The target is a Cyanophyceae response regulator with CheY-like receiver, AAA-type ATPase and DNA-binding domains, of which the sequence here may be a single domain.

Target sequence: MALRRILLIEHDEEIREVLRICLRYLAGWDVVSFGSPQESLDAIVSERPDAILLDTFLLKADSLGFVQKILGQTLQSNALTQSVPILLITDKASWFTKEQLCSLGIQGAIAKPFDPVTLPSQIAQILGWHQES

Starting binder sequence: MRRRRSRRALRALLIAIVLAAAAILRSKSFDGSPEHARKIARFRDLFYAFWGRYYDHYYRRAI

Structure prediction before any mutation:
């Protein structure tokens, strides 16, 4: 089973812990978490996450700016052609079409409330990760 | 009426539900039968119920 590292950005510290426990204990993924996008920028380089899970609750107006900043920093700090994929987890998931997400460089969006049983498989499916049971 | 203690209690309940579901799903006896599916659905329903209380009480007020 391959270990994955998720960089989680979630403002609410209690929900942040619920998400961390969910991903760690249902998928075995390592989670590095932050309360704000600004706090996470250096960690994208140093932690080398396999994906970013971004809650847009507090960053509605800045969601595009954050994604563009992350994409730019990932490309600058990694000479490879690959960027770290970004997923949203948000109570506003229905506000975004697949076309809008694609144009922003976002791989998908997961609705809150999330199903804790299927959350890791939802993430893996969106990202094309192979999960063996 | 909101208390810091009740936020932590709701979080603890959400985490307990996740850990219980994880234990069921990782059991060697889990087979995806209708009975196992119903048990997992009960954990999911409980999670959604406590999430709704947490979100309505703490998230919406932040907006």
């Amino acid at each position: 089973m391959a270990l994955r590292r998720i960089l989680l950005i979630e403002h609410d510290e209690e929900i942040r812990e619920v998400l961390r426990i969910c991903l760690r204990y249902l998928a075995g993924w390592d989670v590095v978490s932050f309360g704000s996008p600004q706090e996470s920028l250096d960690a994208i380089v140093s932690e080398r996450p396999d994906a970013i899970l971004l809650d847009t609750f507090l960053l509605k107006a800045d969601s595009l700016g954050f994604v563009q900043k992350i994409l730019g920093q990932t490309l600058q700090s990694n000479a490879l052609t690959q960027s770290v994929p970004i997923l949203l987890i948000t109570d506003k998931a229905s506000w975004f079409t697949k076309e809008q997400l694609c144009s922003l460089g976002i791989q998908g969006a997961i609705a809150k409330p999330f199903d804790p049983v299927t959350l890791p498989s939802q993430i893996a499916q969106i990202l094309g990760w192979h999960q063996e049971s | 009426m909101r208390r810091r203690r009740s936020r932590r209690a709701l979080r603890a309940l959400l985490i307990a539900i996740v850990l219980a579901a994880a234990a069921i799903l990782r059991s060697k006896s889990f087979d995806g039968s209708p009975e196992h599916a119903r048990k997992i659905a009960r954990f999911r329903d409980l999670f959604y119920a406590f999430w709704g209380r947490y979100y309505d009480h703490y998230y919406r007020r932040a907006i």

All structures and effects below come from a structural model and remain predictions, unverified by experiment.

How would you characterise the impact of the binder mutations I15R, W51Y and Y59L on the bound state?

Result: The bound state is predicted to be greatly destabilised, and the model cannot place the variant reliably. In the starting design, which remains the parent, binder I15 touches target V18 and I21, W51 covers target I15 and K112 to F114, and Y59 meets target D12 and F57. Adding a charge and shrinking two aromatics plausibly weakens this largely nonpolar fit.

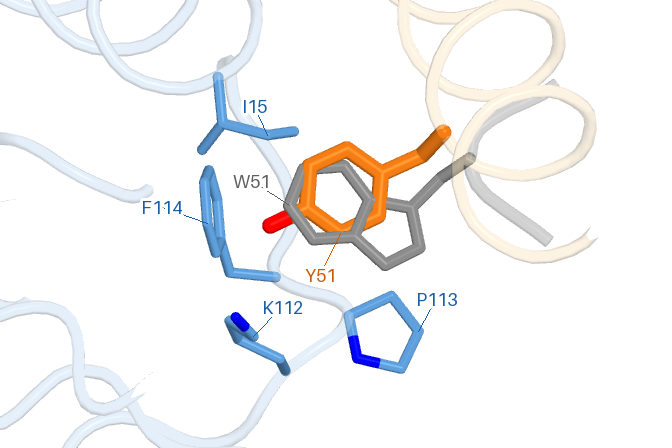
W51Y beside target I15, K112, P113 and F114, with the old side chain gray, the new one orange and target residues blue. In every panel, a dashed line is a polar contact in that particular model; some don't hold up in repeat predictions, and the text doesn't count them.

True or false: S29R, Y48A, Y55S and Y59R together would boost the binder's affinity for the target.

Result: False; predicted affinity goes down, and the binding position becomes uncertain. Binder S29 has no regular partner, but Y48 lies along target P113 to D115, and Y55 hydrogen-bonds to target D91. Removing three tyrosine rings probably costs too much contact surface.

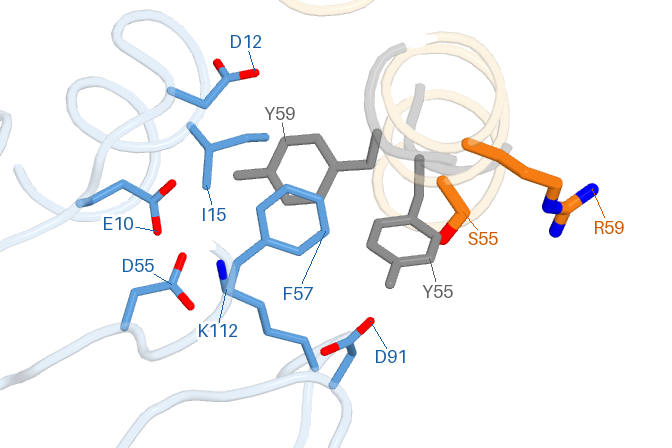
Y59R and Y55S, overlaid on the parent's pose, near target D12, F57 and D91.

Would you be able to tell me whether R26P, Y48P, Y55E and Y59R damage the interface?

Result: Yes, predicted binding suffers badly, with no dependable placement. Binder R26 normally hydrogen-bonds to the backbone of target Y25. Proline cannot donate that bond and may distort both binder helices, while glutamate at binder position 55 could repel target D91.

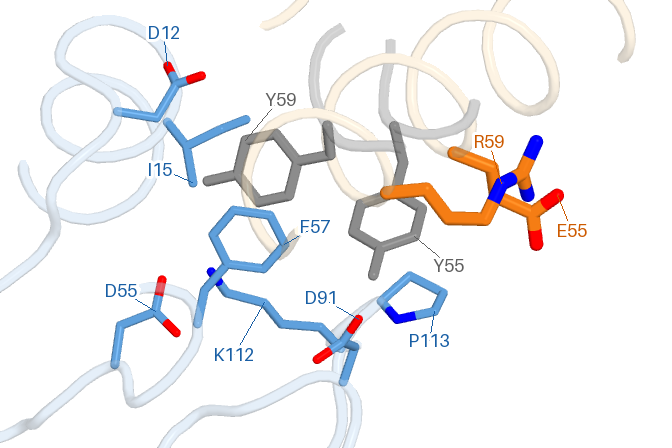
Y59R and Y55E, overlaid on the parent's pose, near target D12, F57 and D91.

Is L14M expected to increase the affinity of the binder for the target?

Result: Yes, an increase is expected, and this variant becomes the parent. In the binder's first helix, methionine touches target V18 just as leucine does, while binder R44 loses its salt bridge to target D115. The contacts do not explain the gain, though a more flexible nonpolar chain may fit better.

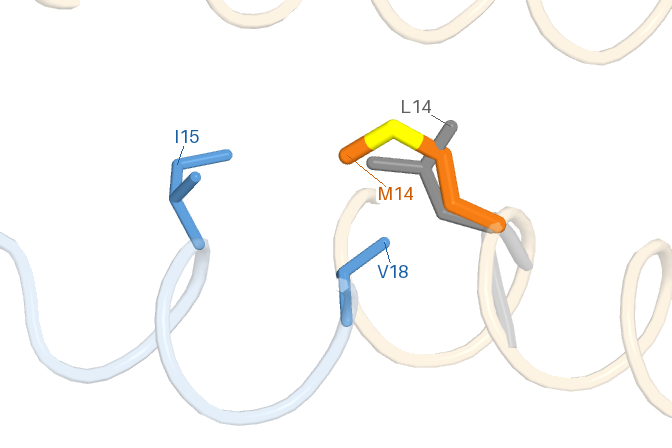
L14M beside target I15 and V18.

What impact do R7Q, A22G, W51L and Y54R have on the bound state?

Result: The model predicts strong destabilisation and settles on no clear arrangement. In the parent, binder R7 forms a salt bridge with target D12, A22 nestles against target Y25 and L26, and Y54 hydrogen-bonds to target D12 while covering target E14 and I15. Losing the rings of binder W51 and Y54 may hollow out the interface, and glycine may loosen the first helix.

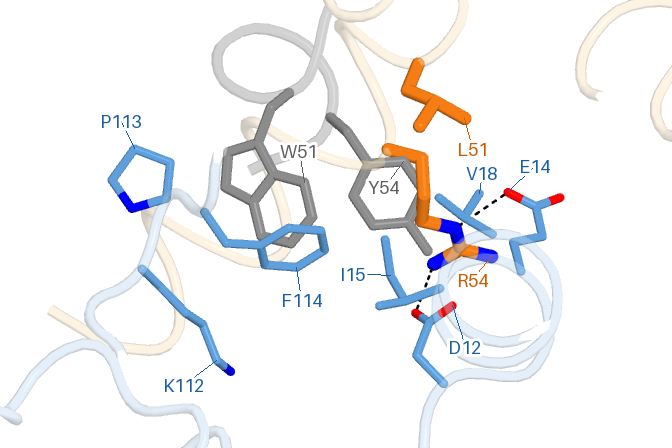
Y54R and W51L near target D12, E14, I15 and K112 to F114.

True or false: combining R11N, R44Y and Y59T would boost affinity.

Result: False; predicted affinity falls sharply, and the docking is unresolved. Binder R11 pairs with target E14, R44 rests against target D115, and Y59 in this parent hydrogen-bonds to target H11 and D12. The variant removes two positive charges facing acidic residues, and threonine is probably too short to replace the tyrosine.

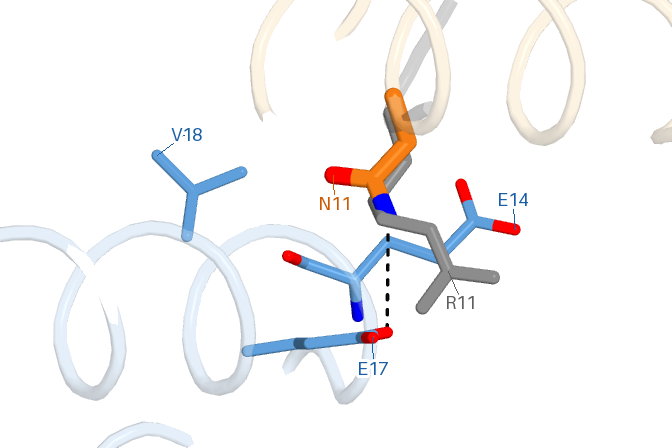
R11N near target E14, E17 and V18.

Does V18I in the binder damage the interface?

Result: Yes, predicted binding suffers severely, and the model loses track of where the binder sits. The valine lies against target I21, C22 and L26. Isoleucine keeps the nonpolar character and adds only one carbon, so the old contacts offer no clear explanation; the extra bulk may be awkward in this particular parent.

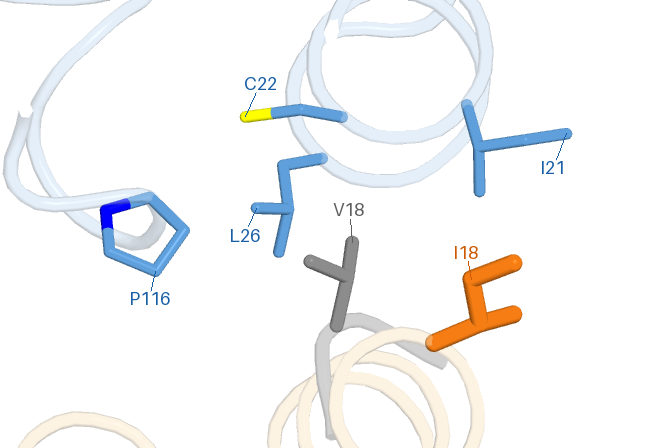
Binder V18I, overlaid on the parent's pose, near target I21, C22, L26 and P116.

Is Y48F expected to increase affinity?

Result: No; little change is expected, and the parent is retained. In the binder's second helix, phenylalanine covers target P113, F114 and D115 just as tyrosine does, and binder V18 picks up target P116. The hydroxyl appears dispensable.

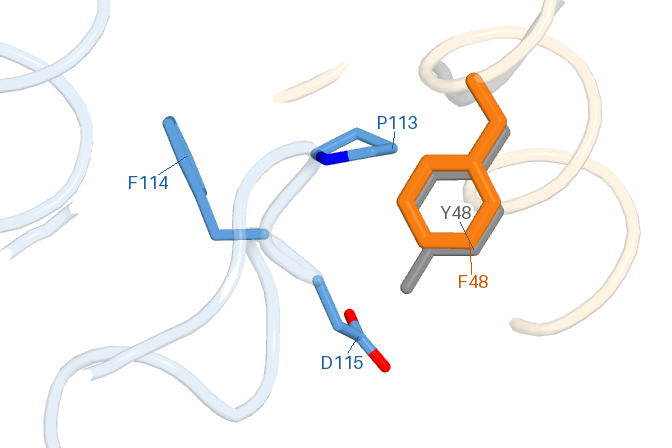
Y48F against target P113, F114 and D115.

How would you characterise the effect of A22N, L25Y, F47Q and Y59A on the bound state?

Result: It is predicted to be heavily destabilised, with no trustworthy geometry. Binder F47 normally contacts target V18, F114 and P116, a greasy patch that polar glutamine probably suits poorly. The variant also enlarges binder A22 and L25, both near target L26, and removes the hydrogen-bonding group of binder Y59.

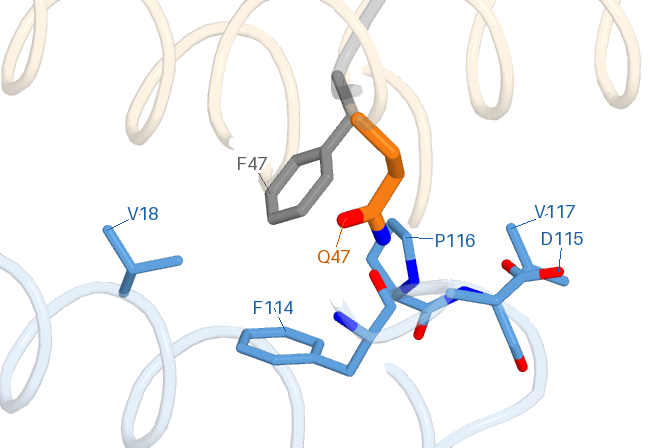
F47Q, overlaid on the parent's pose, near target V18, F114 and P116.

True or false: V18A, I40F, Y48V and Y54K in the binder would raise affinity.

Result: False; computed affinity drops steeply, and no reliable complex emerges. Alanine offers target I21, C22 and L26 less surface than valine, and the rings of binder Y48 and Y54 disappear. A larger residue at binder position 40, beside target V117, apparently cannot compensate.

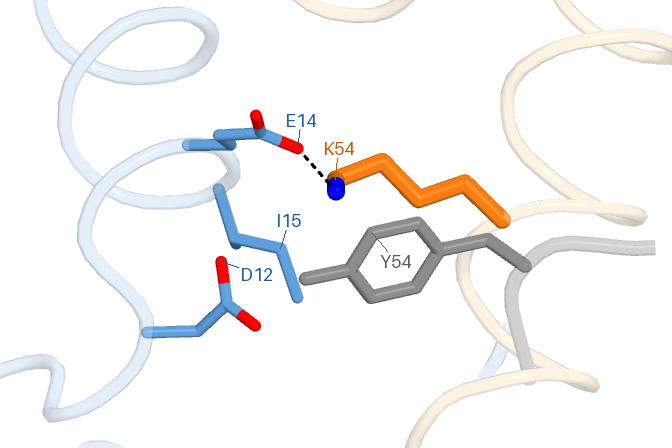
Y54K near target D12, E14 and I15.

Can you tell whether the binder mutations R7E, I15L, Y55F and Y59F damage the interface?

Result: Yes, binding is predicted to suffer greatly, leaving the binder's position in doubt. Glutamate puts a negative charge near target D12 and E14, which probably repels them. Neither phenylalanine can keep the tyrosine hydrogen bonds to target D91, H11 and D12, and leucine changes the shape presented to target V18 and I21.

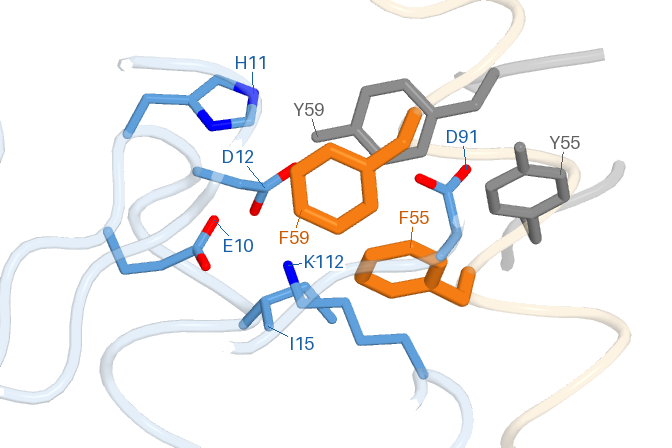
Y59F and Y55F, overlaid on the parent's pose, near target H11, D12 and D91.

Are I15K, V18A and A22K in the binder expected to increase affinity?

Result: No; a large decrease is expected, and the binder shifts. Its K15 finds no lasting partner, A18 keeps target I21 but loses target C22 and L26, and K22 touches only target Y25. Binder L19 also loses target I21 and Y25. Two charges and a smaller side chain seem to dislodge the first helix from this nonpolar surface.

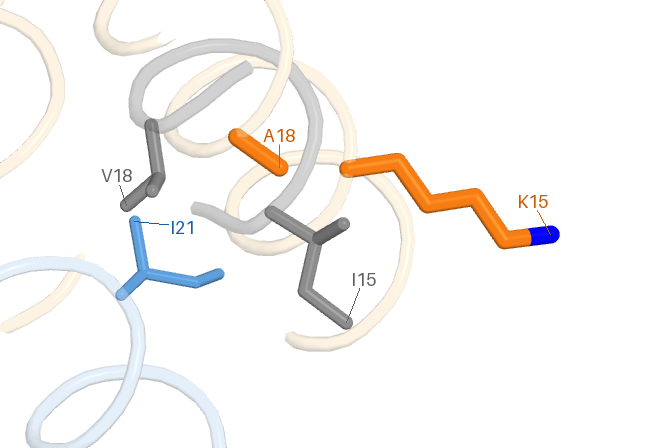
Binder V18A and I15K near target I21, with the parent overlaid on the variant's pose.

What is the impact of A21L, Y48F and Y54H on the bound state?

Result: The bound state is predicted to be stabilised, and all three mutations enter the parent. Where alanine only grazes target V117, binder L21 makes firm contact, although binder I40 loses it. Binder H54 preserves the hydrogen bond to target D12, F48 keeps the tyrosine's contacts, and R44 regains its salt bridge to target D115. Since Y48F alone changes little, the other two are likelier contributors, but neither is tested separately.

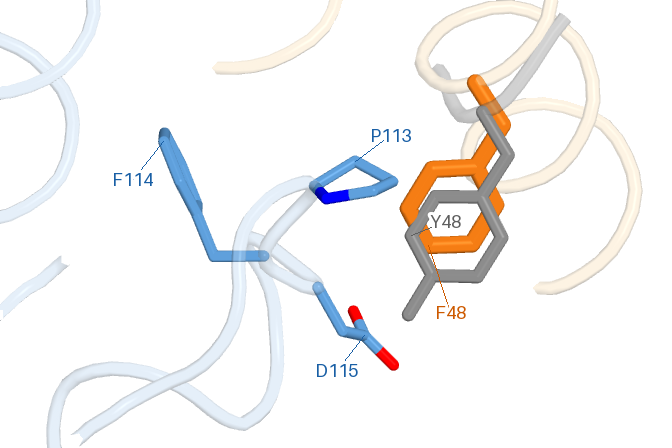
Y48F alongside target P113, F114 and D115.

True or false: R11T, L25T, F48W and Y59N would boost affinity.

Result: False; modelled affinity goes down. Binder T11 trades a salt bridge with target E14 for a hydrogen bond, T25 only brushes target L26, and N59 loses target F57. Binder W48 gains a hydrogen bond to the backbone of target F114 but leaves target P113. Binder R44 and H54 also lose their bonds to target D115 and D12, respectively, so the losses seem to outweigh the new bonds.

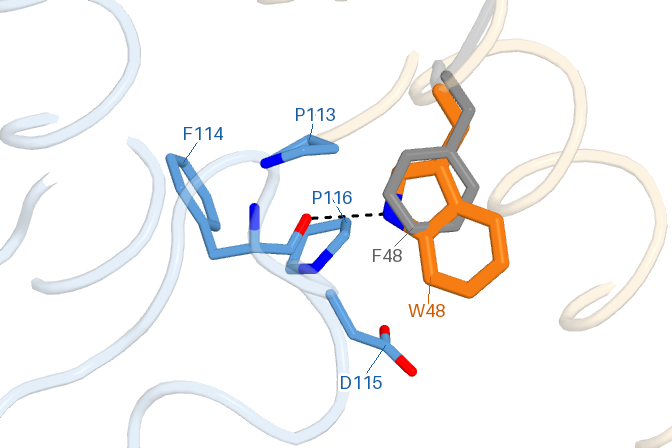
F48W beside target P113 to P116.

Would R7F, H54R and Y59H damage the interface?

Result: Yes, predicted binding suffers. Binder R7, paired with target E14 in this parent, gives way to a ring that scarcely reaches it, and H59 loses target F57. Binder R54 forms a salt bridge with target D12 but gives up contact with target E14 and I15, suggesting that one new charge pair cannot repay the combined losses.

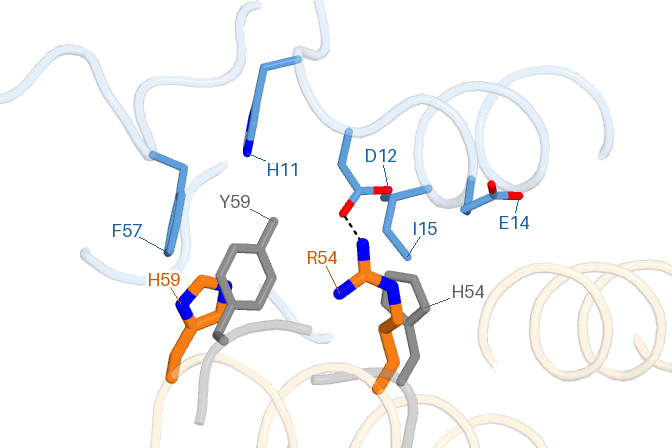
H54R and Y59H near target D12, E14, I15 and F57.

Are V18I, L19K, R53L and Y58K in the binder expected to increase affinity?

Result: Yes, an increase is expected, and this variant becomes the parent. Binder K58 adds salt bridges to target D12 and E14, where tyrosine merely touches target D12. Binder I18 keeps valine's contacts and adds target V18, K19 retains target Y25 but not target I21, and position 53 stays out of contact. The gain comes despite losing the salt bridge from binder R44. Since V18I alone fares very poorly in an earlier parent, its effect probably depends on the other residues present.

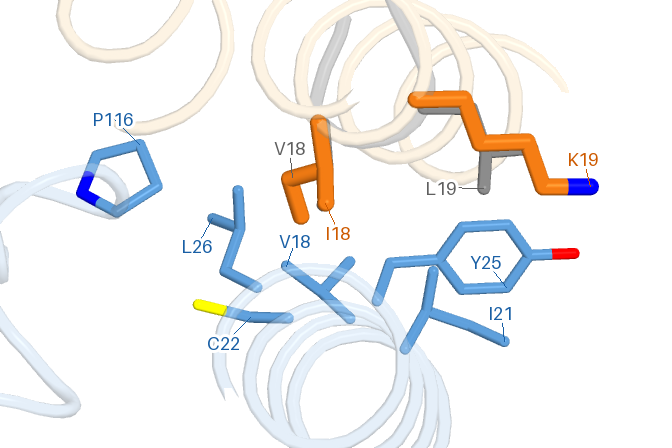
Binder V18I and L19K near target V18, I21, C22, Y25 and L26.

How would you characterise the impact of H36V on the bound state?

Result: The bound state is predicted to be essentially unaltered, and the parent stays. Neither side chain at this position in the binder's second helix makes lasting contact with the target, which probably explains the indifference.

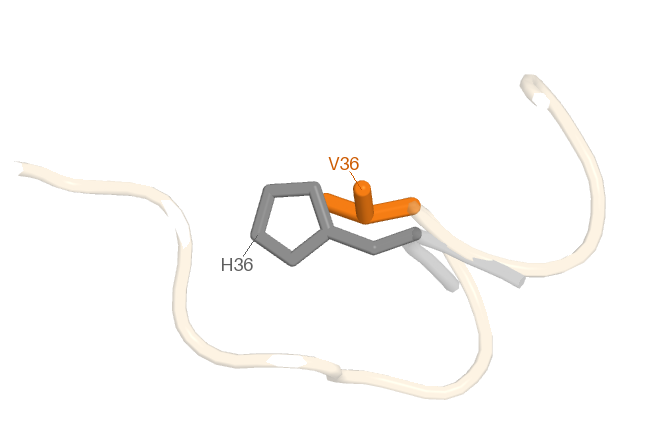
H36V, with no target residue near enough to draw.

True or false: I18V, K19R and A22Q in the binder would boost affinity.

Result: False; predicted affinity goes far down, and the binder moves. Its V18 holds only target I21, R19 loses target Y25, and Q22 loses target L26, while R7 and R11 come away from target E14. Valine works in earlier parents, so crowding by glutamine is a plausible cause, though it is not isolated.

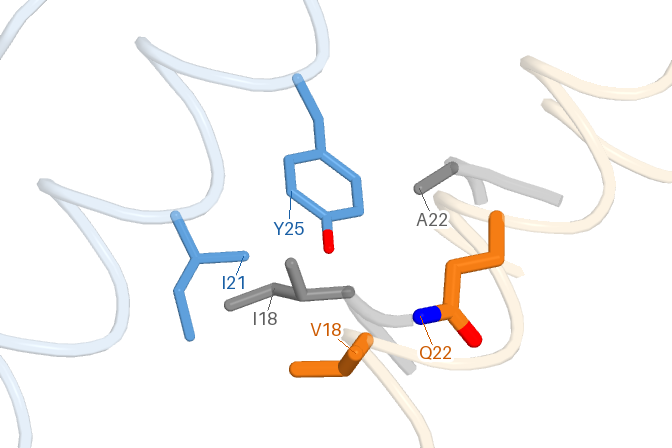
Binder I18V and A22Q near target I21 and Y25, with the parent overlaid on the variant's pose.

The best design is the last parent, carrying L14M, V18I, L19K, A21L, Y48F, R53L, Y54H and Y58K. It is predicted to bind far better than the start, and its interface is modelled with confidence.

Final binder sequence: MRRRRSRRALRALMIAIIKALAAILRSKSFDGSPEHARKIARFRDLFFAFWGLHYDHKYRRAI

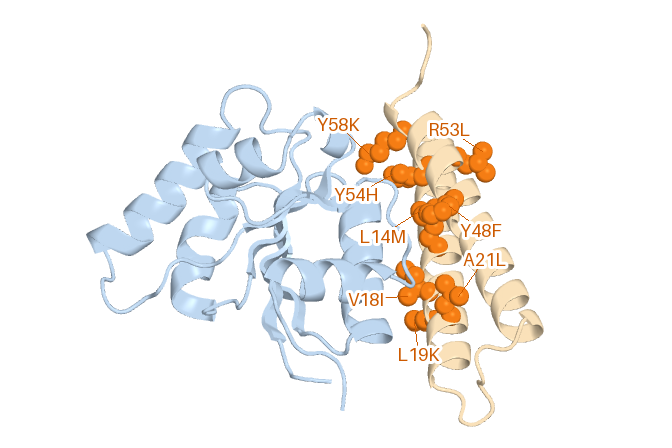
The final complex, with the target pale blue, the binder pale orange and side chains that differ from the start as orange spheres.

The predictions favor a nonpolar centre with a positively charged edge. In the first helix, binder M14, I15 and I18 cover the surface formed by target V18, I21, C22 and L26, while L21 reaches target V117. A small alanine at binder position 22 fits against target Y25 and L26, and binder R26 hydrogen-bonds to the backbone of target Y25. In the second helix, the aromatics F47, F48 and W51 lie along the target loop from K112 to P116.

Around acidic target D12, E14 and E17, the predictions favor binder R7, R11 and K58, with hydrogen-bonding rings at binder positions 54 and 59. They disfavor helix prolines, acids facing target acids, charges at binder position 15, and replacing A22, W51 or Y59 in the binder, although all that evidence comes from combined mutations. Binder position 18 is sensitive even to one added carbon, and its best side chain appears to depend on the rest of the design.